Scientist: A phenylalanine on a helix of our target, Archease from Chloroflexota, meets both chains of this antibody Fv.

The target is MSLQPAIIEFGTGIDLHGQNVTEAARRAVWNAIHQSSLMFLGLFGPNTSKNMIVEVTVATTRPKEIDQKVLLDELPHGNGKINIVDGGLEIEGRKGSGDYSLIVNAAVIVKIDVSS

The starting Fv is VH: QVQLVESGGGVVRPGRSLRLSCAASGFTFSNNGMNWVRQAPGKGLEWVAYINYDGSGKYYRDSVKGRFTISRDDSKNTLYLQMNSLRTEDTAVYYCARERNPDDDEETRIPRIDVWGLGTTVTVSS VL: DIVMTQSPLSLSVTPGEPASISCRSSQSLQLIDGIYVLDWYLQKPGHSPQLLIYLASNRASGVPDRFSGSGSGTEYTLKISRVEAEDVGVYYCMQRLRPPITFGQGTKLEIK

Predicted structure:
Amino acid sequence: MSLQPAIIEFGTGIDLHGQNVTEAARRAVWNAIHQSSLMFLGLFGPNTSKNMIVEVTVATTRPKEIDQKVLLDELPHGNGKINIVDGGLEIEGRKGSGDYSLIVNAAVIVKIDVSS
Amino acid sequence: QVQLVESGGGVVRPGRSLRLSCAASGFTFSNNGMNWVRQAPGKGLEWVAYINYDGSGKYYRDSVKGRFTISRDDSKNTLYLQMNSLRTEDTAVYYCARERNPDDDEETRIPRIDVWGLGTTVTVSS
Amino acid sequence: DIVMTQSPLSLSVTPGEPASISCRSSQSLQLIDGIYVLDWYLQKPGHSPQLLIYLASNRASGVPDRFSGSGSGTEYTLKISRVEAEDVGVYYCMQRLRPPITFGQGTKLEIK
């Protein structure tokens, strides 16, 4: 098995009230999968995803709060791997309000087997 | 036998609407992505739109974005193209084409556009 | 958009002789090493297109072995080793690596 990175896509997810970092991360992953050529090439079809590896890197200000199962469930049929790193952004709207917007970034890398 | 048959073409004035249908048979429709491709009289092939196998991804050429909507009804094995605000430059033969989802035992596991329908003619003229 | 440029646009061939059609893309069509998302179609007069070659070099089911494809990166070639009367029509190269899908202008093949 010789896996090669075929596609790299990026997504952004926002939670305007900063309460659900997992949901912002899920939106970022969904965004990467659906805005891109990933769906266009049909690689995530019912028979074509069997020998693919889908690597997801999520950058967030709250890495320890992420429920990785939610992110894995967002992936199409391929095997998923989640990496969570420091990044993203939090912006308070009005100073002293305690109302933060969360921005989470995701990178989705699809690797496919070239041996066939 | 794999077969795609388009219908719904006709002659209409600019600004009007048409809905094209593509009836599929001989394969598991719900496993496959689908395309619309058109060909103006005496011209080459021009891709119009794509919908993936489960309908979650839709792509359009820029000149039809906002006017055309691709959709599918897997219970009827039918692909659709809703064409609104038609223009004279939309005049063409419209083909549907299957994106074949390869079987597990195929050498190449990358889908391909393999079967085309017979075409249906759309004429937009004043 | 990836621009696909075919040459020649017209080709007249004596039956039994070889033919060669070139296709150039404005960007690399490489997905991964050894995989180029470039397909060839034949549209016979009065018919819809039929797939000949996919991923630059793979013959589609039922396509005679006198058809072959080659190329990589931005340059691709379709060859017919011995042209037959049934090969008449317009040949298109097509890329589907990135939306929008784009076709070459077509190469009309005729029998002399």
């Amino acid at each position: 098995m010789s896996l090669q990175p075929a596609i790299i896509e990026f997504g952004t997810g926002i939670d305007l009230h900063g309460q659900n970092v997992t949901e912002a991360a899920r939106r970022a992953v969904w965004n990467a999968i659906h805005q891109s050529s990933l769906m266009f090439l049909g690689l995530f079809g019912p028979n074509t995803s069997k020998n693919m590896i889908v690597e997801v890197t999520v950058a967030t200000t709250r890495p320890k709060e992420i429920d990785q199962k939610v992110l894995l469930d967002e992936l199409p049929h391929g095997n998923g791997k989640i990496n969570i790193v420091d990044g993203g952004l939090e912006i308070e709207g009005r100073k002293g309000s305690g109302d933060y917007s969360l921005i989470v970034n995701a990178a989705v890398i699809v690797k496919i087997d070239v041996s066939s | 036998q794999v077969q795609l048959v388009e219908s719904g073409g006709g002659v209409v004035r600019p600004g009007r609407s048409l809905r094209l249908s593509c009836a599929a048979s001989g394969f598991t429709f719900s496993n496959n992505g689908m395309n619309w491709v058109r060909q103006a009289p005496g011209k080459g092939l021009e891709w119009v739109a794509y919908i993936n196998y489960d309908g979650s991804g839709k792509y359009y050429r820029d000149s039809v974005k906002g006017r055309f909507t691709i959709s599918r009804d897997d219970s009827k094995n039918t692909l659709y193209l809703q064409m609104n605000s038609l223009r004279t430059e939309d005049t063409a033969v419209y083909y549907c084409a299957r994106e074949r989802n390869p079987d597990d035992d195929e050498e190449t596991r990358i889908p391909r556009i393999d079967v085309w329908g017979l075409g249906t003619t759309v004429t937009v003229s004043s | 958009d990836i621009v696909m440029t075919q040459s020649p646009l017209s080709l007249s061939v004596t039956p039994g002789e070889p033919a060669s059609i070139s296709c150039r893309s404005s960007q690399s069509l490489q997905l991964i090493d050894g995989i180029y998302v470039l397909d060839w179609y034949l549209q016979k007069p009065g018919h819809s297109p039929q797939l000949l070659i996919y991923l630059a070099s793979n013959r589609a089911s039922g396509v005679p072995d006198r058809f072959s494809g080659s190329g990589s990166g931005t340059e691709y070639t379709l060859k017919i080793s011995r042209v037959e009367a049934e090969d008449v029509g317009v040949y298109y190269c097509m890329q589907r690596l990135r939306p929008p899908i784009t076709f070459g202008q077509g190469t009309k093949l005729e029998i002399k």

How do they fit together?

Colleague: Call the heavy chain HC and the light chain LC, each numbered sequentially. Target Phe40 rests against HC Tyr50 and Tyr59 and LC Pro99 and Ile101. CDR-H3 meets the target loop that follows, while CDR-L1 covers target Gln4, Ala6, Ile112 and Val114. All structures and binding outcomes here are computational estimates, with nothing measured.

Scientist: What does HC E106S do in CDR-H3?

Colleague: It gives a predicted loss, so the start remains the incumbent, our best design so far. HC Glu106 has no persistent target contact, and the serine design cannot be placed reliably, leaving the cause unclear.

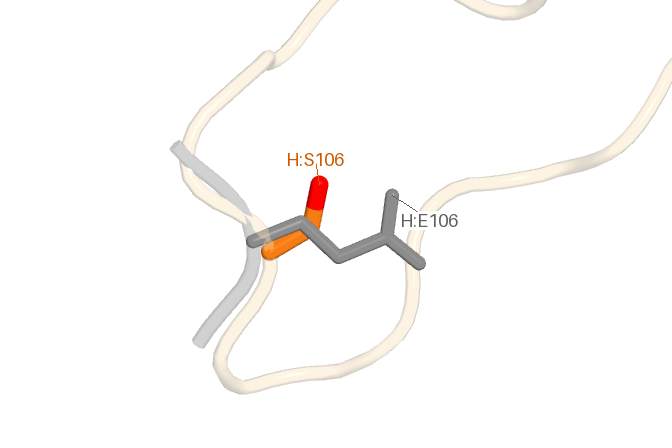
HC E106S, with the old side chain gray and the new one orange; target residues, blue in close-ups, are too distant to appear. Here and below, any dashes link polar atoms that lie close in one sampled model; the discussion ignores those that don't recur across predictions.

Scientist: And HC G33H/R109F, in CDR-H1 and CDR-H3?

Colleague: The modelled interaction gets far stronger, and this design becomes the incumbent. Where HC Gly33 had no lasting contact, histidine hydrogen-bonds to the backbone of target Gly42. HC Arg109 lay against target Asn51; phenylalanine also reaches Leu43 and Ile112, nonpolar partners that plausibly suit its ring. Neither mutation can take the credit alone.

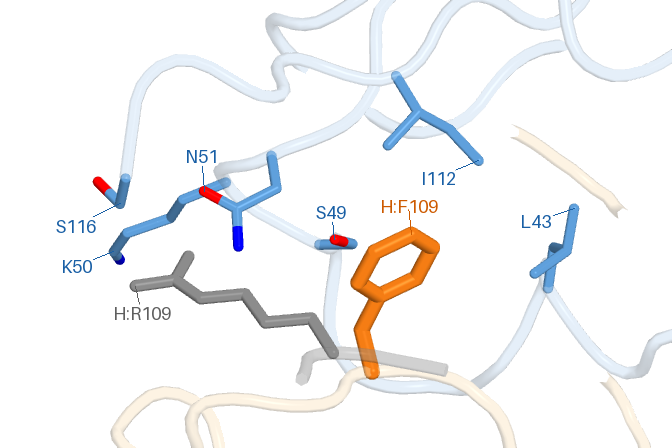
HC R109F among target Leu43, Ser49, Lys50, Asn51 and Ile112.

Scientist: What about HC N101L in CDR-H3?

Colleague: Predicted affinity hardly moves, and the incumbent stays. Both side chains only graze target Gly42, Gly45 and Pro46, so leucine probably finds little to bury itself against.

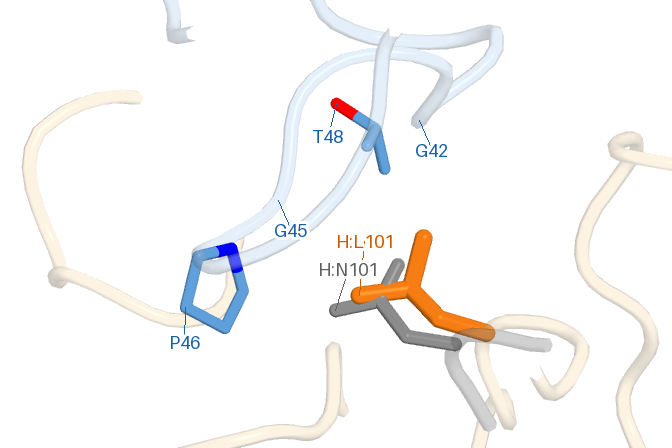
HC N101L near target Gly42, Gly45, Pro46 and Thr48.

Scientist: How does HC F109Y/LC I32L fare?

Colleague: It is predicted to be about level and is not kept. The tyrosine adds a hydrogen bond to target Asn51 but gives up Leu43, perhaps an even trade. In CDR-L1, leucine covers the same target residues as its isomer isoleucine.

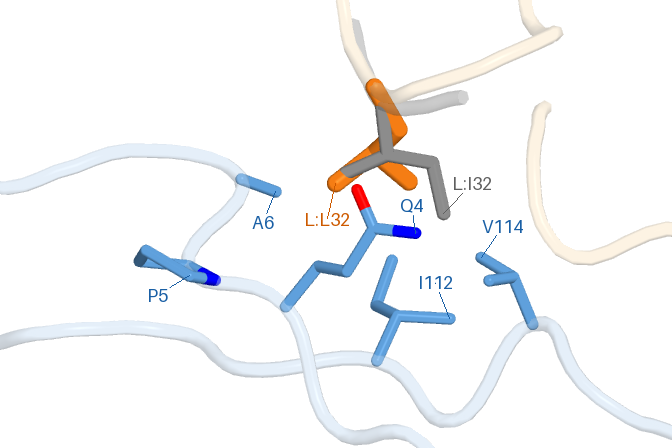
LC I32L beside target Gln4, Ala6, Ile112 and Val114.

Scientist: What happens with HC H33T?

Colleague: The modelled interface deteriorates, so histidine stays. Threonine loses both the packing and the hydrogen bond at target Gly42, probably because it is too short. New CDR-H3 hydrogen bonds to target Asn47 do not make up the difference.

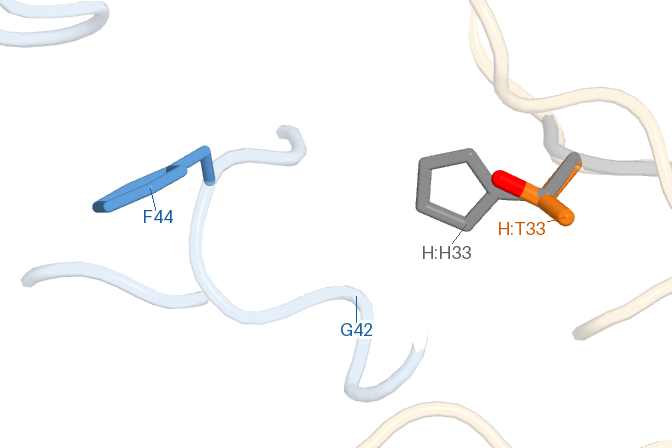
HC H33T with target Gly42 and Phe44.

Scientist: And HC Y50F/E107D, in CDR-H2 and CDR-H3?

Colleague: That pair is expected to reduce affinity and is dropped. HC Phe50 still meets target Phe40, but lacks the hydroxyl that bonds to the target Met39 backbone in the incumbent. Neither acid at HC 107 has a stable contact, so the missing hydroxyl is the likelier cause, though it is not isolated.

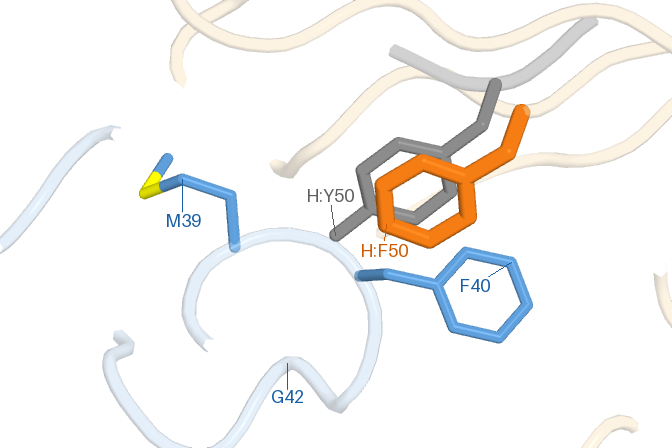
HC Y50F beside target Met39, Phe40 and Gly42.

Scientist: What comes of HC Y59S/D104G, in the same loops?

Colleague: There is no clear predicted change, so the incumbent holds. HC Tyr59 bonds to the target His34 backbone and touches Ser36 and Met39, whereas serine merely brushes Phe40. Glycine removes HC Asp104's faint contact with target Asn47 and Thr48. The contacts do not explain why so much can go at so little cost.

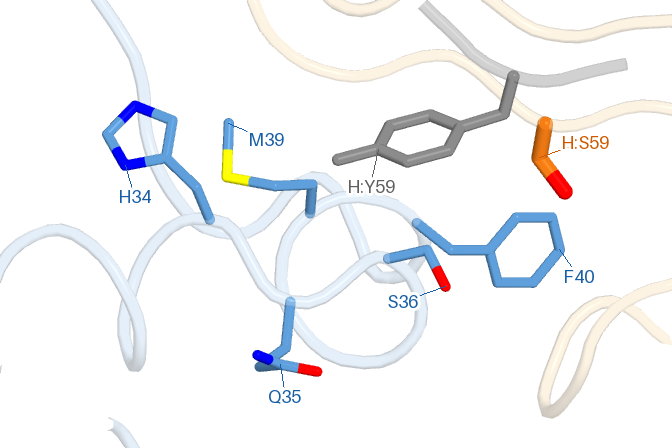
HC Y59S with target His34, Ser36, Met39 and Phe40.

Scientist: How about LC P99V in CDR-L3?

Colleague: A large predicted loss, and proline is retained. It nestles against target Ser36, Ser37 and Phe40, while valine holds none of them. HC Trp47 also loses target Phe40, and HC Tyr50 and Asn52 lose their interactions with Met39. The rigid proline ring may shape a seat for the helix that both chains rely on.

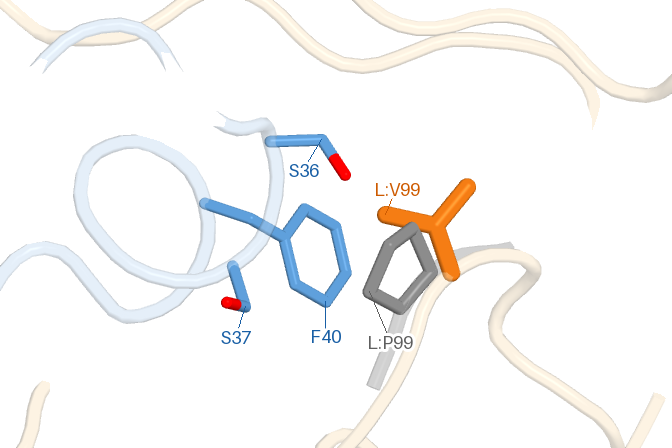
LC P99V next to target Ser36, Ser37 and Phe40.

Scientist: And HC I110E/LC I32T?

Colleague: The modelled interaction gets weaker, so neither is kept. Glutamate loses HC Ile110's light touch on target Leu43. LC Thr32 keeps target Ala6 and bonds to the Pro5 backbone, but lets go of Gln4, Ile112 and Val114; LC Asp33 releases target Gln4 too. Both mutations put polar groups near nonpolar surface, and either could be responsible.

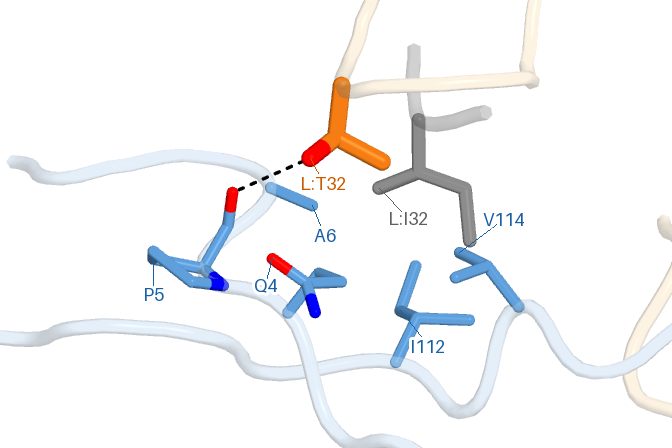
LC I32T with target Gln4, Pro5, Ala6, Ile112 and Val114.

Scientist: What does HC E99M do, at the base of CDR-H3?

Colleague: It is expected to enhance affinity, and joins HC G33H/R109F in the incumbent. Glutamate and methionine both just skim target Phe40, so no new contact explains the gain. Possibly a neutral side chain is easier to shield from water there than a carboxylate.

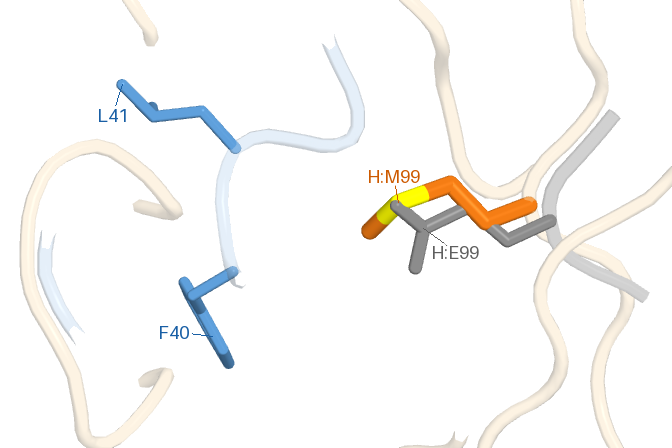
HC E99M near target Phe40 and Leu41.

Scientist: What about HC P111A/LC L97V, in CDR-H3 and CDR-L3?

Colleague: The modelled interface deteriorates sharply, and the incumbent stands. HC Pro111 rests on target Gly42, which alanine scarcely reaches. Either residue at LC 97 only grazes target Leu41, yet LC Ile32 loses target Gln4, Ile112 and Val114. That suggests an effect spreading between loops, from either mutation or both.

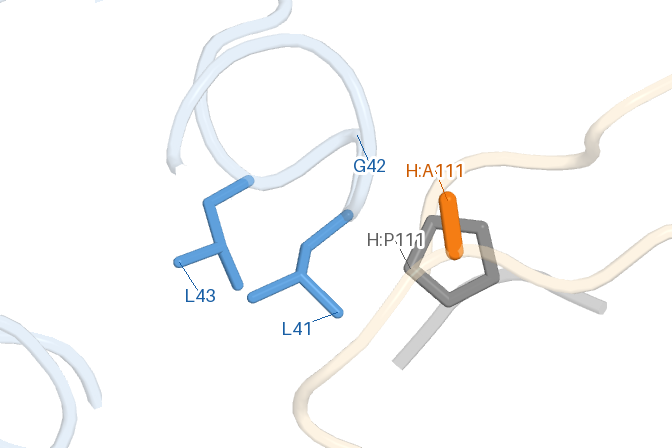
HC P111A beside target Leu41, Gly42 and Leu43.

Scientist: And HC P111F alone?

Colleague: It brings a predicted loss, so proline stays. Phenylalanine still contacts target Gly42, but HC His33 switches its hydrogen bond from that residue to the target Phe44 backbone, and HC Phe109 loses target Asn51. Proline's compact ring may help position its neighbours.

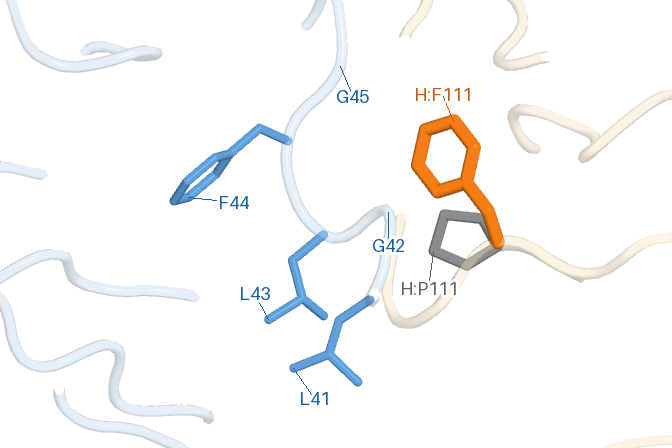
HC P111F with the target stretch from Leu41 to Gly45.

Scientist: How does LC I101M do in CDR-L3?

Colleague: Modelled binding is essentially unchanged, and isoleucine remains. Both side chains lie against target Phe40, which seems to accept either nonpolar shape.

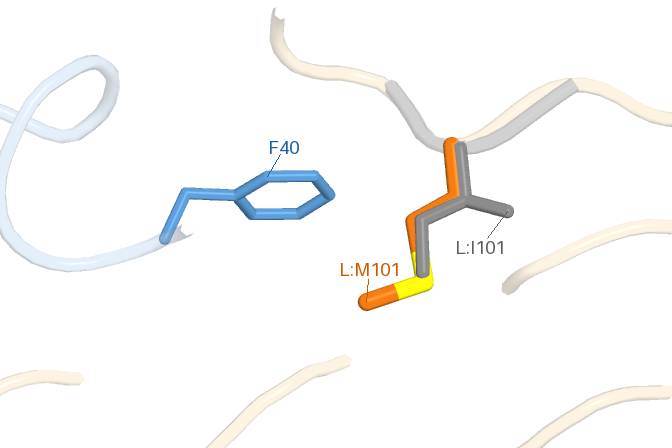
LC I101M beside target Phe40.

Scientist: What of HC P111A/LC D33E?

Colleague: The modelled interaction gets much weaker, and the pair is discarded. LC Asp33 holds target Gln4 through packing and a backbone hydrogen bond; glutamate keeps neither. The binder shifts, with HC Ala111 bonding backbone to backbone with target Leu43 in place of proline's Gly42 contact, while HC Tyr50 and Asn52 lose their hold on target Met39. Alanine is again a suspect, but is never tried alone.

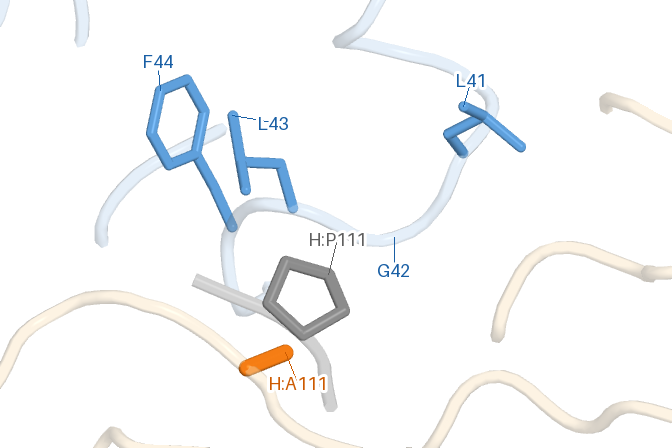
HC P111A with target Leu41, Gly42, Leu43 and Phe44.

Scientist: And HC G57I/LC L97V?

Colleague: This is expected to reduce affinity greatly, leaving the incumbent in place. In CDR-H2, isoleucine reaches target His34 and Met39, which glycine did not, but HC Tyr59 loses its His34 bond and HC Asn52 its Met39 contact. LC Val97 again skims target Leu41. Crowding may matter, though LC L97V also appeared in an earlier large predicted loss.

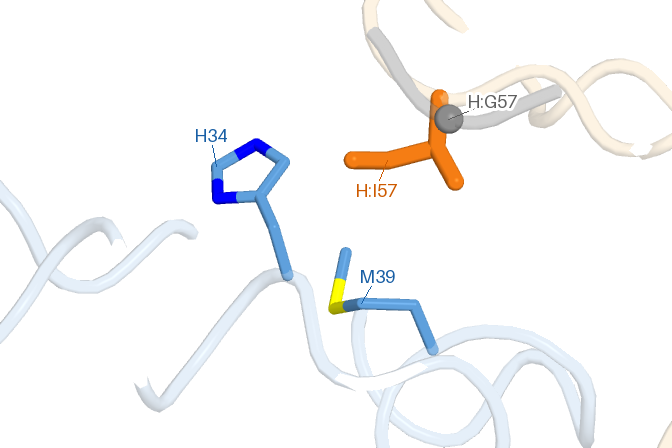
HC G57I near target His34 and Met39.

Scientist: What does HC E106S/E107T give?

Colleague: The prediction is about even, and the incumbent is kept. Neither CDR-H3 position engages the target consistently, before or after. The earlier predicted loss with HC E106S therefore does not establish a general need for glutamate there.

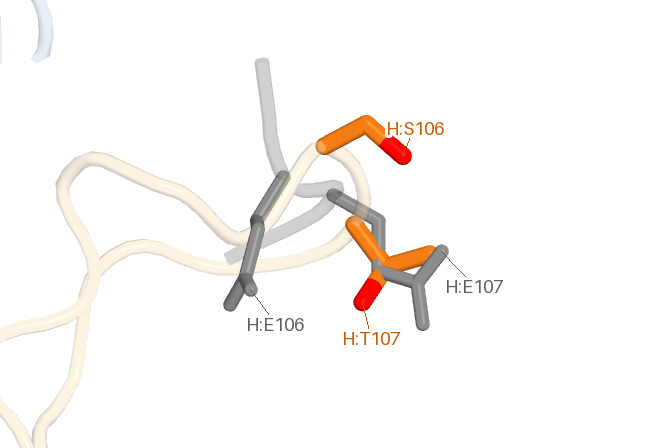
HC E106S/E107T, with no target residue near enough to draw.

Scientist: Which design is best overall?

Colleague: HC G33H/R109F/E99M with the original LC, a large predicted gain over the start, although confidence in its modelled interface is only moderate.

Its sequence is VH: QVQLVESGGGVVRPGRSLRLSCAASGFTFSNNHMNWVRQAPGKGLEWVAYINYDGSGKYYRDSVKGRFTISRDDSKNTLYLQMNSLRTEDTAVYYCARMRNPDDDEETFIPRIDVWGLGTTVTVSS VL: DIVMTQSPLSLSVTPGEPASISCRSSQSLQLIDGIYVLDWYLQKPGHSPQLLIYLASNRASGVPDRFSGSGSGTEYTLKISRVEAEDVGVYYCMQRLRPPITFGQGTKLEIK

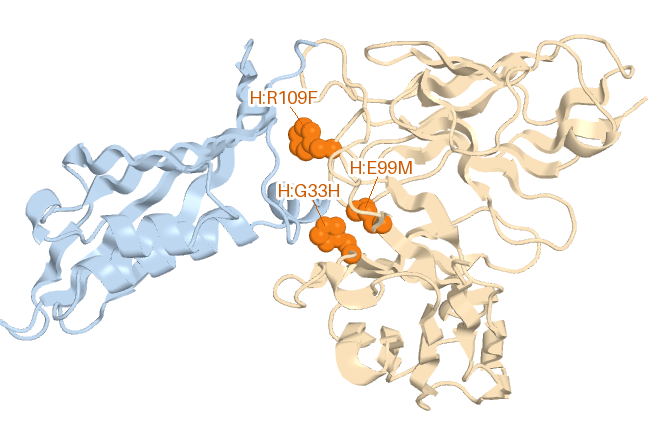
The final complex, with the target pale blue, the binder pale orange and the side chains of HC G33H/R109F/E99M as orange spheres.

Scientist: So what does this target want from a binder?

Colleague: The predictions favor a nonpolar surround for target Phe40: HC Trp47 and Tyr50, LC Pro99, isoleucine or methionine at LC 101, and methionine over glutamate at HC 99. They favor side chains that reach the target backbone, HC His33 at Gly42 and probably HC Tyr50 at Met39. Around target Ile112, the better designs have an aromatic ring at HC 109 and isoleucine or leucine at LC 32, with LC Asp33 holding target Gln4.

They argue against replacing LC Pro99, HC Pro111 or HC His33. Paired mutations also cast doubt on polar residues at LC 32 or HC 110, glutamate at LC 33, bulk at HC 57 and valine at LC 97. A new contact seems worth little here when it unsettles those around it.